# Tuning a nanobody against the chaperone NapD

The surface covered by this nanobody was made mostly of β-strands of the chaperone NapD from Thalassobaculum, with hydrophobic side chains lying among polar and acidic ones. All structures and outcomes described here came from computation, not measurement.

Target sequence: MSAECHIASLLIQCRPTALEALAATIGAEPGVEVPITDPTGTLIAMLESPDQGTIADLAHRFTGLAGVLSCNLVFHGIDGEAGQPDPTALAGNGKAEGVDDERA

Starting nanobody: DVQLVESGGGLVQAGGSLGLSCAASGTISNIINMGWYRQAPGKQREMVATSISPDNLTYADSAKGRFTISRDNAKNTVYLQMNSLKPEDTAVYYCNYIDRIRRRRFAIYWGQGTQVTVSS

This is the structural model for those sequences.
């Protein structure tokens, strides 16, 4: 049985001119990915930690970064699918149906 | 597959009102944000209003007090009521959905845009 992992997603609105710097800064945090950015000043950060307090601390810190207009938690869950990779890591099976999601 | 369709745009005199709507075709189950953006000629696209939930709304300063975003979750439809329109509100208005497809995968969908023209 794998250790439980808290997964959270933050929807971050920012000044468009700050988008690149913010994506780099936020994505550099351990346990944080930025899978999506949009040129209009939207990015999504994914946070993983065995410690839910760390998720809250990171969300608070990100809210204070220069150029951030808002930062909202839009998903929080416990990763119970140990060993099951992201479907994009399995791209090439052809089943993604609707595969538009996979864009691969 | 998800497609967004805006409607309600058109020509209106300054001081007038318009209601925009945006409906999704296809299955939507994990929407984490619905919003409205606009783009005037020669300018970058800017946020007008967004809704993470019926109780969590954000407005641009230019829209506060004049525009109201609302959503009908049963129909996966988002609305923008625009009152006291000004010529500077002239733009193409786009709806935007952010969908969480899976725990680690997201998609951003844009509508085709609807033109709003406010004459003086």
């Amino acid at each position: 049985m794998s250790a439980e992992c808290h997964i959270a997603s933050l929807l971050i609105q920012c000044r468009p001119t700050a988008l690149e710097a913010l994506a780099a800064t936020i994505g550099a945090e351990p346990g944080v990915e930025v899978p999506i950015t949009d040129p209009t000043g939207t990015l999504i950060a994914m946070l993983e930690s065995p410690d839910q307090g760390t998720i809250a601390d990171l969300a608070h810190r990100f809210t204070g970064l220069a150029g951030v207009l808002s930062c909202n938690l839009v998903f929080h869950g416990i990763d119970g699918e140990a060993g099951q990779p992201d479907p994009t890591a399995l791209a090439g099976n052809g089943k993604a149906e609707g595969v538009d999601d996979e864009r691969a | 597959d998800v497609q967004l369709v805006e409607s309600g745009g058109g020509l209106v005199q300054a001081g007038g009102s318009l209601g925009l709507s945006c409906a999704a075709s296809g299955t939507i189950s994990n929407i984490i944000n619905m919003g409205w953006y606009r783009q005037a000629p020669g300018k970058q696209r800017e946020m007008v209003a967004t809704s993470i939930s019926p109780d969590n709304l954000t407005y641009a300063d230019s829209a506060k007090g004049r525009f109201t975003i609302s959503r009908d979750n049963a129909k996966n439809t988002v609305y923008l009521q625009m009152n006291s329109l000004k010529p500077e509100d002239t733009a193409v208005y786009y709806c935007n959905y952010i969908d969480r497809i899976r725990r680690r995968r997201f998609a951003i969908y844009w509508g085709q845009g609807t033109q709003v023209t406010v004459s003086s």

Residues are numbered sequentially along each chain, without an antibody numbering scheme. At the start, the binder's CDR1 and CDR2 lay over target Leu11, Asn72 and Val74. CDR3 reached from target Ile36 across Met46 to Phe75, and framework residues Tyr37, Arg45 and Trp110 rested on target Thr40. All mutations were in the binder, and each round was built on and compared with the best design so far.

## Round 1: I52L/I98L

I52L/I98L ranked lower than the starting design. Both isoleucines had packed against target Leu11, and Ile52 also met Asn72 and Val74. The variant had no reliable pose. Leucine branches farther from the backbone than isoleucine, so shape may have mattered at one or both sites.

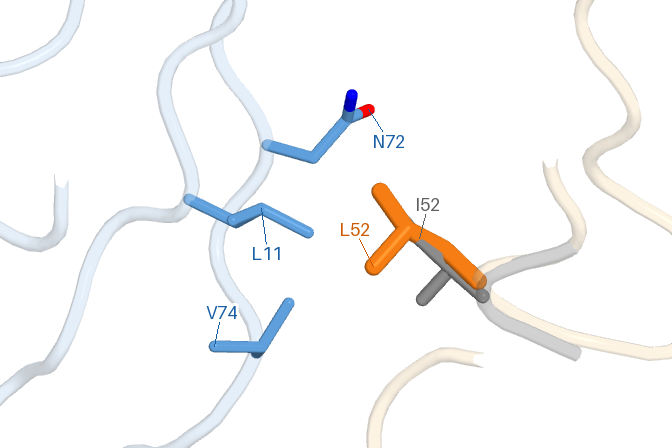
I52L is overlaid on the earlier pose near Leu11, Asn72 and Val74, with the old side chain gray, the new one orange and target residues blue. In every panel, a dashed line is a polar contact in that particular model; a bond that most other predictions lack is treated as absent in the text.

## Round 2: I98R/F106S

With I98R/F106S, the design ranked far lower and could not be placed confidently. Binder Ile98 had touched target Leu11, while Phe106 had covered Ser9, Pro35, Ile36, Ile44 and Met46. A charge beside the leucine and a small polar residue over that largely greasy patch were both plausible causes.

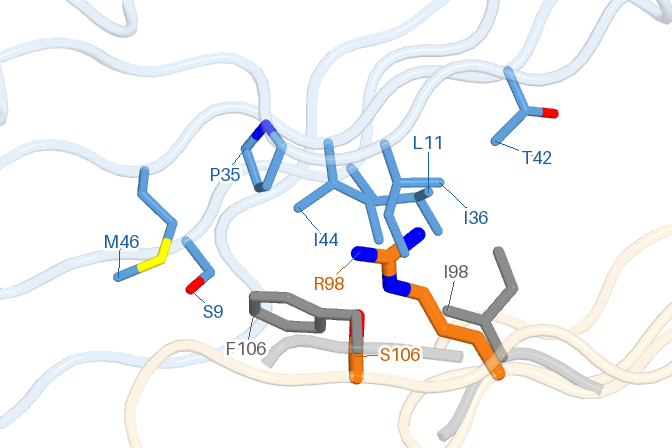
F106S and I98R are overlaid on the earlier pose, with target Leu11, Ile36, Ile44 and Met46.

## Round 3: I101L/R104N

I101L/R104N also ranked far lower, with no trustworthy pose. Binder Ile101 had made no steady contact, whereas Arg104 had lain against target Met46 and formed a salt bridge with Glu48. Short, neutral asparagine cannot make that bridge, so R104N was the likelier culprit.

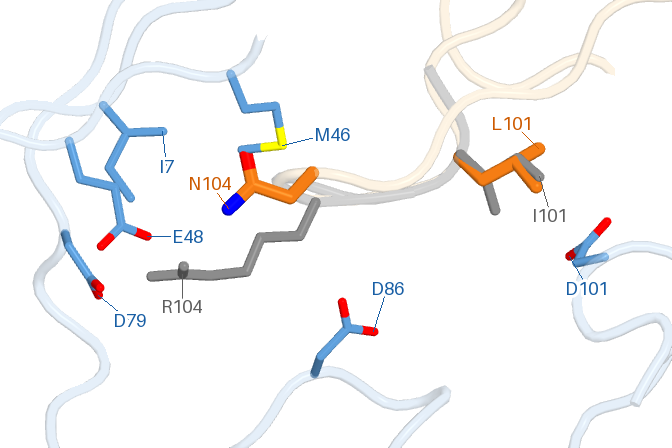
R104N and I101L are shown on the earlier pose near target Ile7, Met46 and Glu48.

## Round 4: R104Y/F106Y

The double tyrosine variant R104Y/F106Y ranked far lower. It removed the positive charge facing target Glu48 and added a hydroxyl to the ring over Ile44 and Met46. Either could have hurt, and the pose was too uncertain to say more.

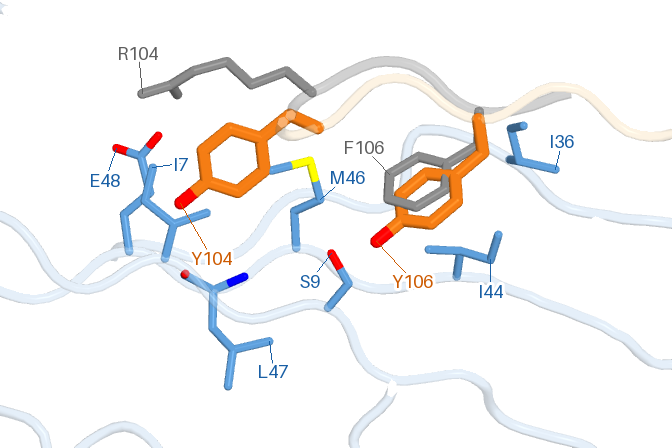
R104Y and F106Y are superimposed on the earlier pose beside target Ile44, Met46 and Glu48.

## Round 5: T58L/R100M

T58L/R100M ranked far higher and became the best design so far. Binder Thr58 had lacked a steady partner, but Leu58 packed against target Gln13 and Leu69. Met100 kept the contact with target Phe75 that arginine had made, now without a charge. Added hydrophobic packing probably helped, though the two mutations were not separated.

The pose shifted, and three binder contacts disappeared: Ile52 with target Val74, Arg103's packing against target Asp79, and Ile108 with target Ile36.

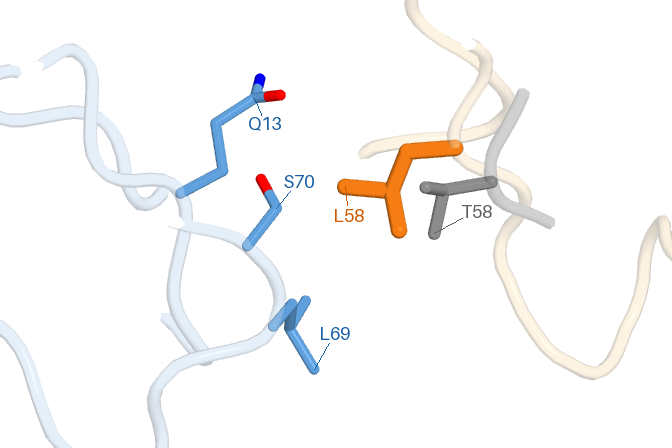
T58L is shown with target Gln13, Leu69 and Ser70.

## Round 6: R102H/R104K

R102H/R104K ranked about level with the best design so far and was not kept. In a shifted pose, binder Lys104 did what arginine had done, packing on target Ile7 and Met46 and pairing with Glu48. This suggested that a long, positively charged side chain was enough there. His102 found target Val99 and Asp100, where arginine had no steady contact, with no net benefit.

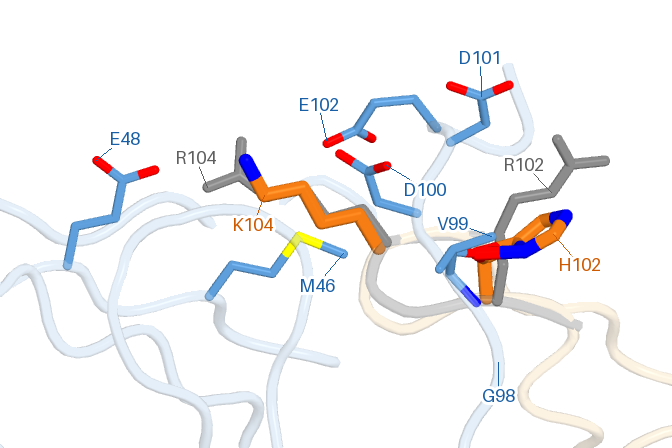
R104K and R102H appear near target Met46, Glu48, Val99 and Asp100, with the old binder laid onto the new pose.

## Round 7: R104P/F106Y

R104P/F106Y ranked far lower and gave no dependable pose. Proline could not replace binder Arg104's salt bridge with target Glu48, and it would also constrain the CDR3 backbone. Tyr106 again brought a polar group to the ring facing target Ile36, Ile44 and Met46.

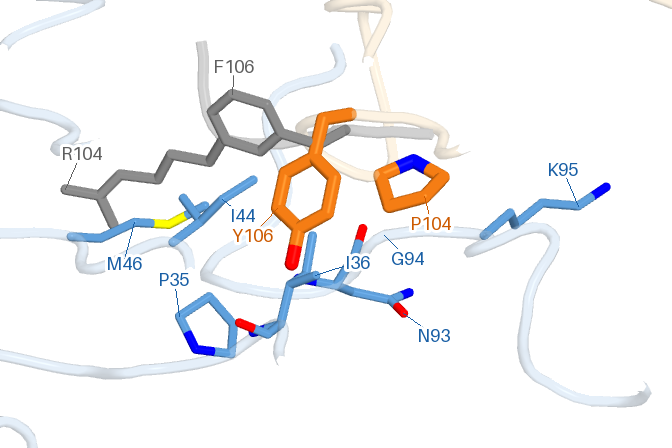
F106Y and R104P are overlaid on the earlier pose near target Ile36, Ile44 and Met46.

## Round 8: L58T/R102G

The design ranked lower with L58T/R102G. Restored binder Thr58 still touched target Leu69 but not Gln13, and position 102 had no steady contact before or after. As the pose moved, binder Asp61 gained a salt bridge with target Arg15, while Ile98 left target Leu11 and Phe106 left Met46. The result supported leucine at 58, although glycine may also have loosened CDR3.

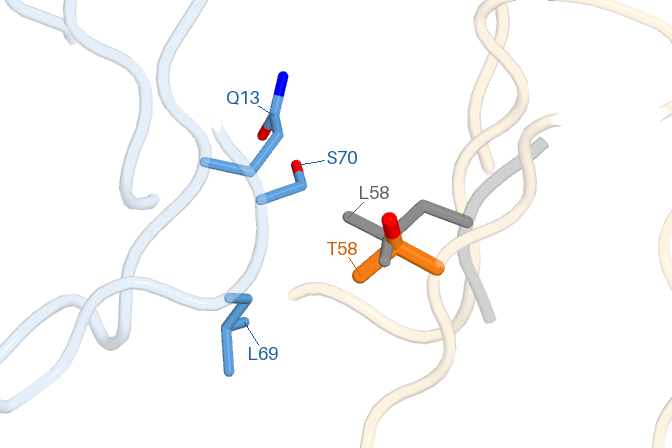
L58T is shown beside target Gln13, Leu69 and Ser70.

## Round 9: I32L/R104S

I32L/R104S ranked far lower. Binder Leu32 kept isoleucine's contact with target Val74, but Ser104 only grazed Met46, giving up Ile7 and the Glu48 salt bridge. In the shifted pose, binder Phe106 picked up target Ser9. The losses at 104 were the most visible explanation, without clearing I32L.

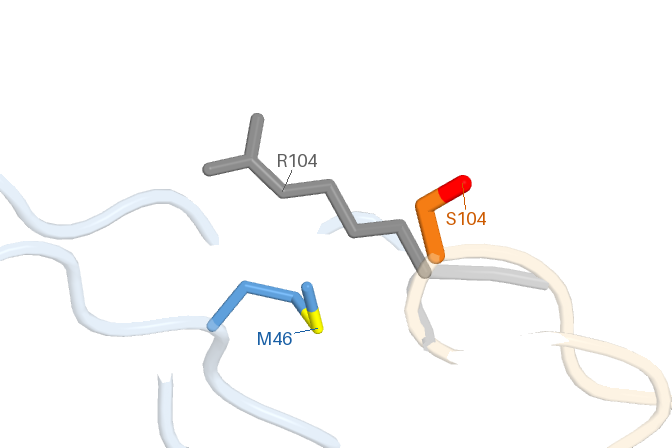
R104S is shown at target Met46, with the old binder laid onto the new pose.

## Round 10: I101P/R105E

I101P/R105E ranked higher, and both mutations were carried forward. Neither original residue had touched the target steadily. In the shifted pose, Pro101 merely brushed the target's Arg103 and Glu105 had no steady partner, so contacts did not explain the gain. Proline may have stiffened CDR3, or glutamate may have eased repulsion among the loop's arginines.

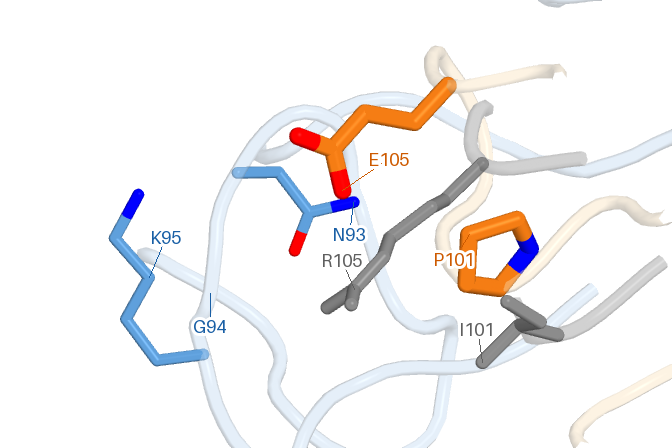
R105E and I101P are shown with target Asn93, Gly94 and Lys95.

## Round 11: F106L/I108L

F106L/I108L ranked lower. Binder Leu106 held on to target Ile36 and Ile44 but lost Ser9. Leu108 packed against target Asp38, where isoleucine had only skimmed Ile36 and Asp38.

The pose shifted, and binder Arg104 traded its salt bridge with target Glu48 for one with Glu33. Binder Tyr37 gained a hydrogen bond to target Gln13, and Met100 reached Val74. Leucine may have filled the space at 106 less well than the flat ring.

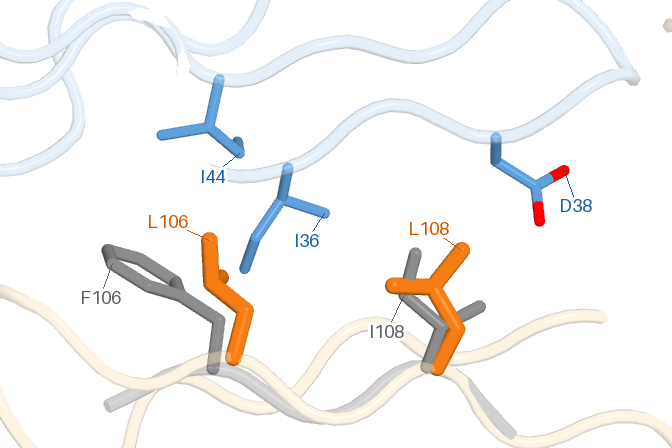
F106L and I108L appear with target Ile36, Asp38 and Ile44, with the old binder laid onto the new pose.

## Round 12: I52V/I108L

I52V/I108L ranked higher and took over as the best design so far. Binder Val52 kept target Asn72 but gave up Leu11, and Leu108 again packed against Asp38. The pose shifted, perhaps helped by the smaller residue at 52 or the firmer contact at 108. Since I108L was compatible with a gain here, F106L became the stronger suspect for round 11.

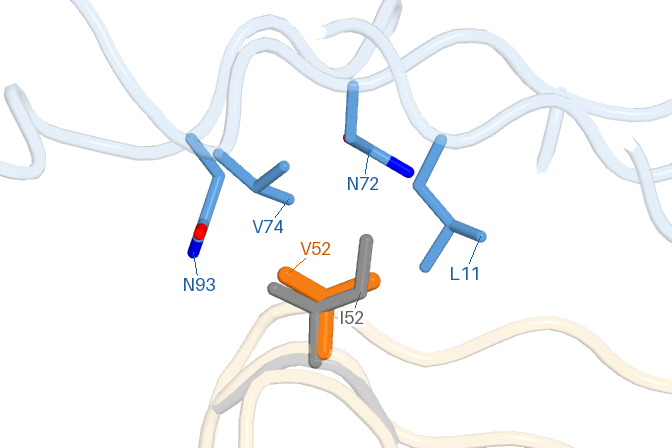
I52V is shown near target Leu11, Asn72 and Val74, with the old binder laid onto the new pose.

## Round 13: R103N/F106K

R103N/F106K ranked far lower, and its pose was unreliable. Binder Arg103 had packed on target Phe75 and formed a salt bridge with Asp79, a bridge asparagine could not make. Lys106 brought a charge to the mostly hydrophobic patch that phenylalanine had covered. Either change might have been enough.

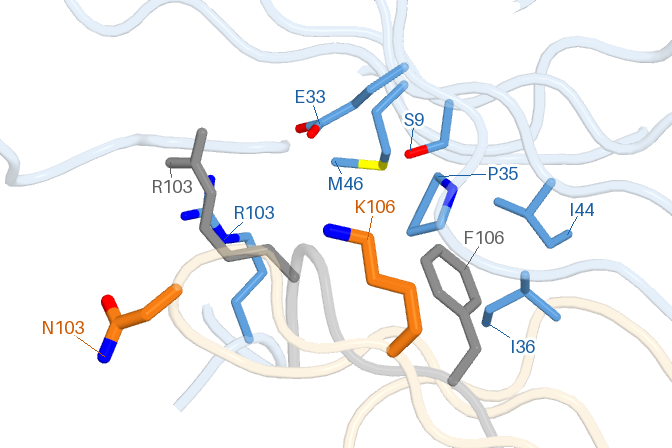
F106K and R103N are shown with target residues including Ser9, Ile36, Ile44 and Met46.

## Round 14: N33S/N56W

Introducing N33S/N56W left the design ranked far lower. Binder Asn33 had packed on target Leu11, but serine met Val74 instead. Trp56 lost asparagine's hydrogen bond to target Asn72 and lay against Leu73 and the target's Arg103.

Binder Ile32 moved from target Val74 to Phe75. Binder Tyr37 and Arg45 both left target Thr40, with Tyr37 settling on Leu11 and Gln13. The bulky tryptophan may have driven this shift, though serine could have contributed.

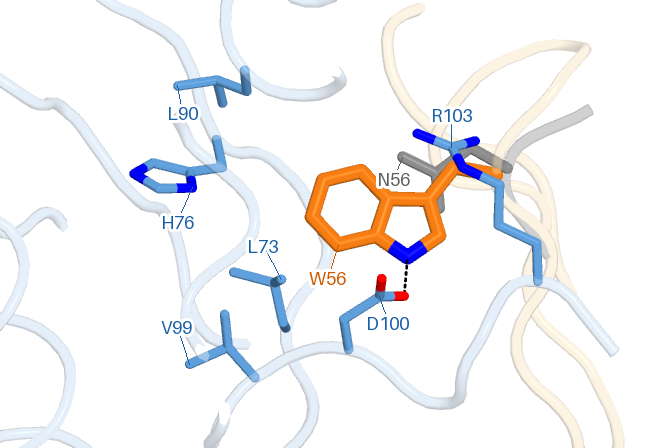
N56W is shown near target Leu73, His76 and Arg103, with the old binder laid onto the new pose.

## Round 15: I32L/T50D

I32L/T50D ranked far lower. In a shifted pose, binder Leu32 retained target Val74, and Asp50 hydrogen-bonded to Gln13, which threonine had scarcely touched. These contacts did not explain the drop. Partly burying an aspartate might have been costly, but I32L had now appeared in two steep declines.

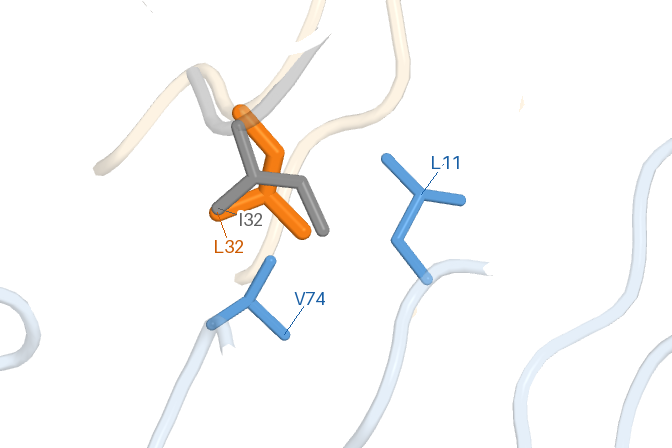
I32L is shown beside target Leu11 and Val74, with the old binder laid onto the new pose.

## Round 16: I32M/F106Y

The I32M/F106Y variant ranked far lower and adopted a different pose. Binder Met32 packed on target Phe75 instead of Val74. Tyr106 hydrogen-bonded to target Ser9 and packed on Pro35, Ile44 and Met46, but lost Ile36. All three variants carrying F106Y had fallen sharply, suggesting that the hydroxyl fitted poorly, although it was never tested alone.

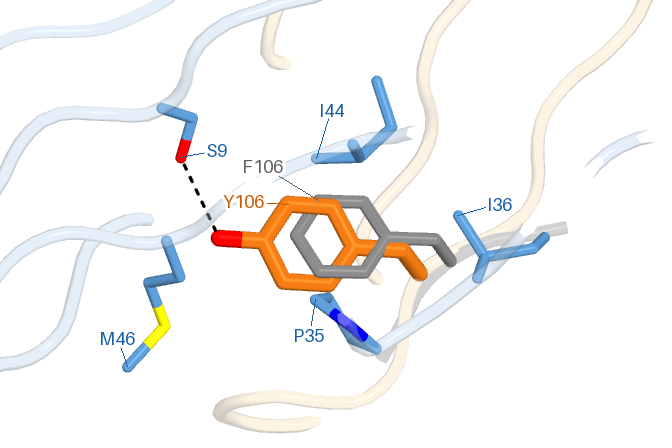
F106Y is shown among target Ser9, Pro35, Ile36, Ile44 and Met46.

## Round 17: S53N/L108R

S53N/L108R ranked far lower, with no credible pose. Binder Ser53 had made no steady contact, and Leu108 had packed on target Asp38. Arginine might have been expected to pair with that aspartate, so the contacts offered no clear explanation. Its length could have been a problem, as could the change in CDR2.

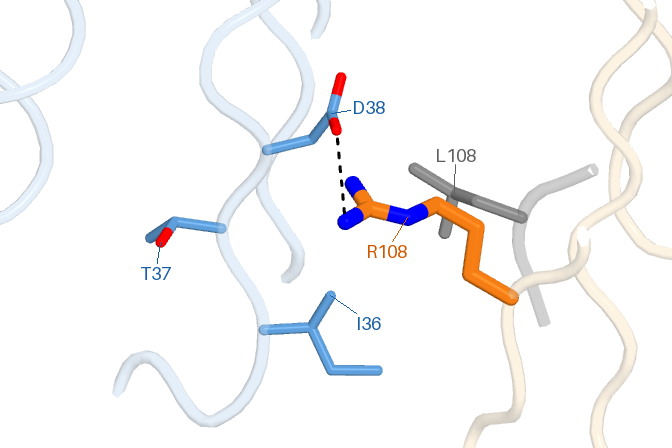
L108R is shown near target Ile36, Thr37 and Asp38.

## What NapD wants from a binder

The best design overall came from round 12. It carried I52V/T58L/R100M/I101P/R105E/I108L, ranked far higher than the start and had a confidently predicted interface.

Final sequence: DVQLVESGGGLVQAGGSLGLSCAASGTISNIINMGWYRQAPGKQREMVATSVSPDNLLYADSAKGRFTISRDNAKNTVYLQMNSLKPEDTAVYYCNYIDMPRRREFALYWGQGTQVTVSS

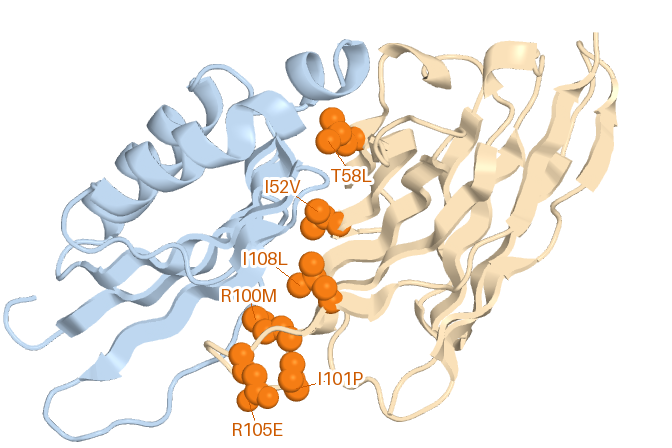
The final complex shows the target in pale blue, the binder in pale orange and the side chains that differ from the start as orange spheres.

The predictions favored hydrophobic coverage of the strands, together with positive charges aimed at particular acidic residues. In CDR3, that meant phenylalanine at 106 over target Ser9, Ile36, Ile44 and Met46, and arginine or lysine at 104 reaching past Met46 to Glu48. Binder Arg103 paired with target Asp79 and shared Phe75 with Met100. Leucine suited 108 beside target Asp38, and Pro101 and Glu105 were favored together despite making almost no contact.

Outside CDR3, the preferred design had Leu58 against target Gln13 and Leu69, and compact Val52 and hydrogen-bonding Asn56 at target Asn72. It kept binder Ile32 on target Val74, Asn33 and Ile98 on Leu11, and the framework's Tyr37, Arg45 and Trp110 on Thr40.

Because mutations came in pairs, the warnings for single positions remain inferences. The predictions disfavored variants that removed the positive charge at 103 or 104, replaced Phe106, Ile32 or Ile98, or introduced tryptophan at 56, aspartate at 50 or arginine at 108. A new hydrogen bond or salt bridge was not enough to raise a design's rank when it came with the loss of established contacts.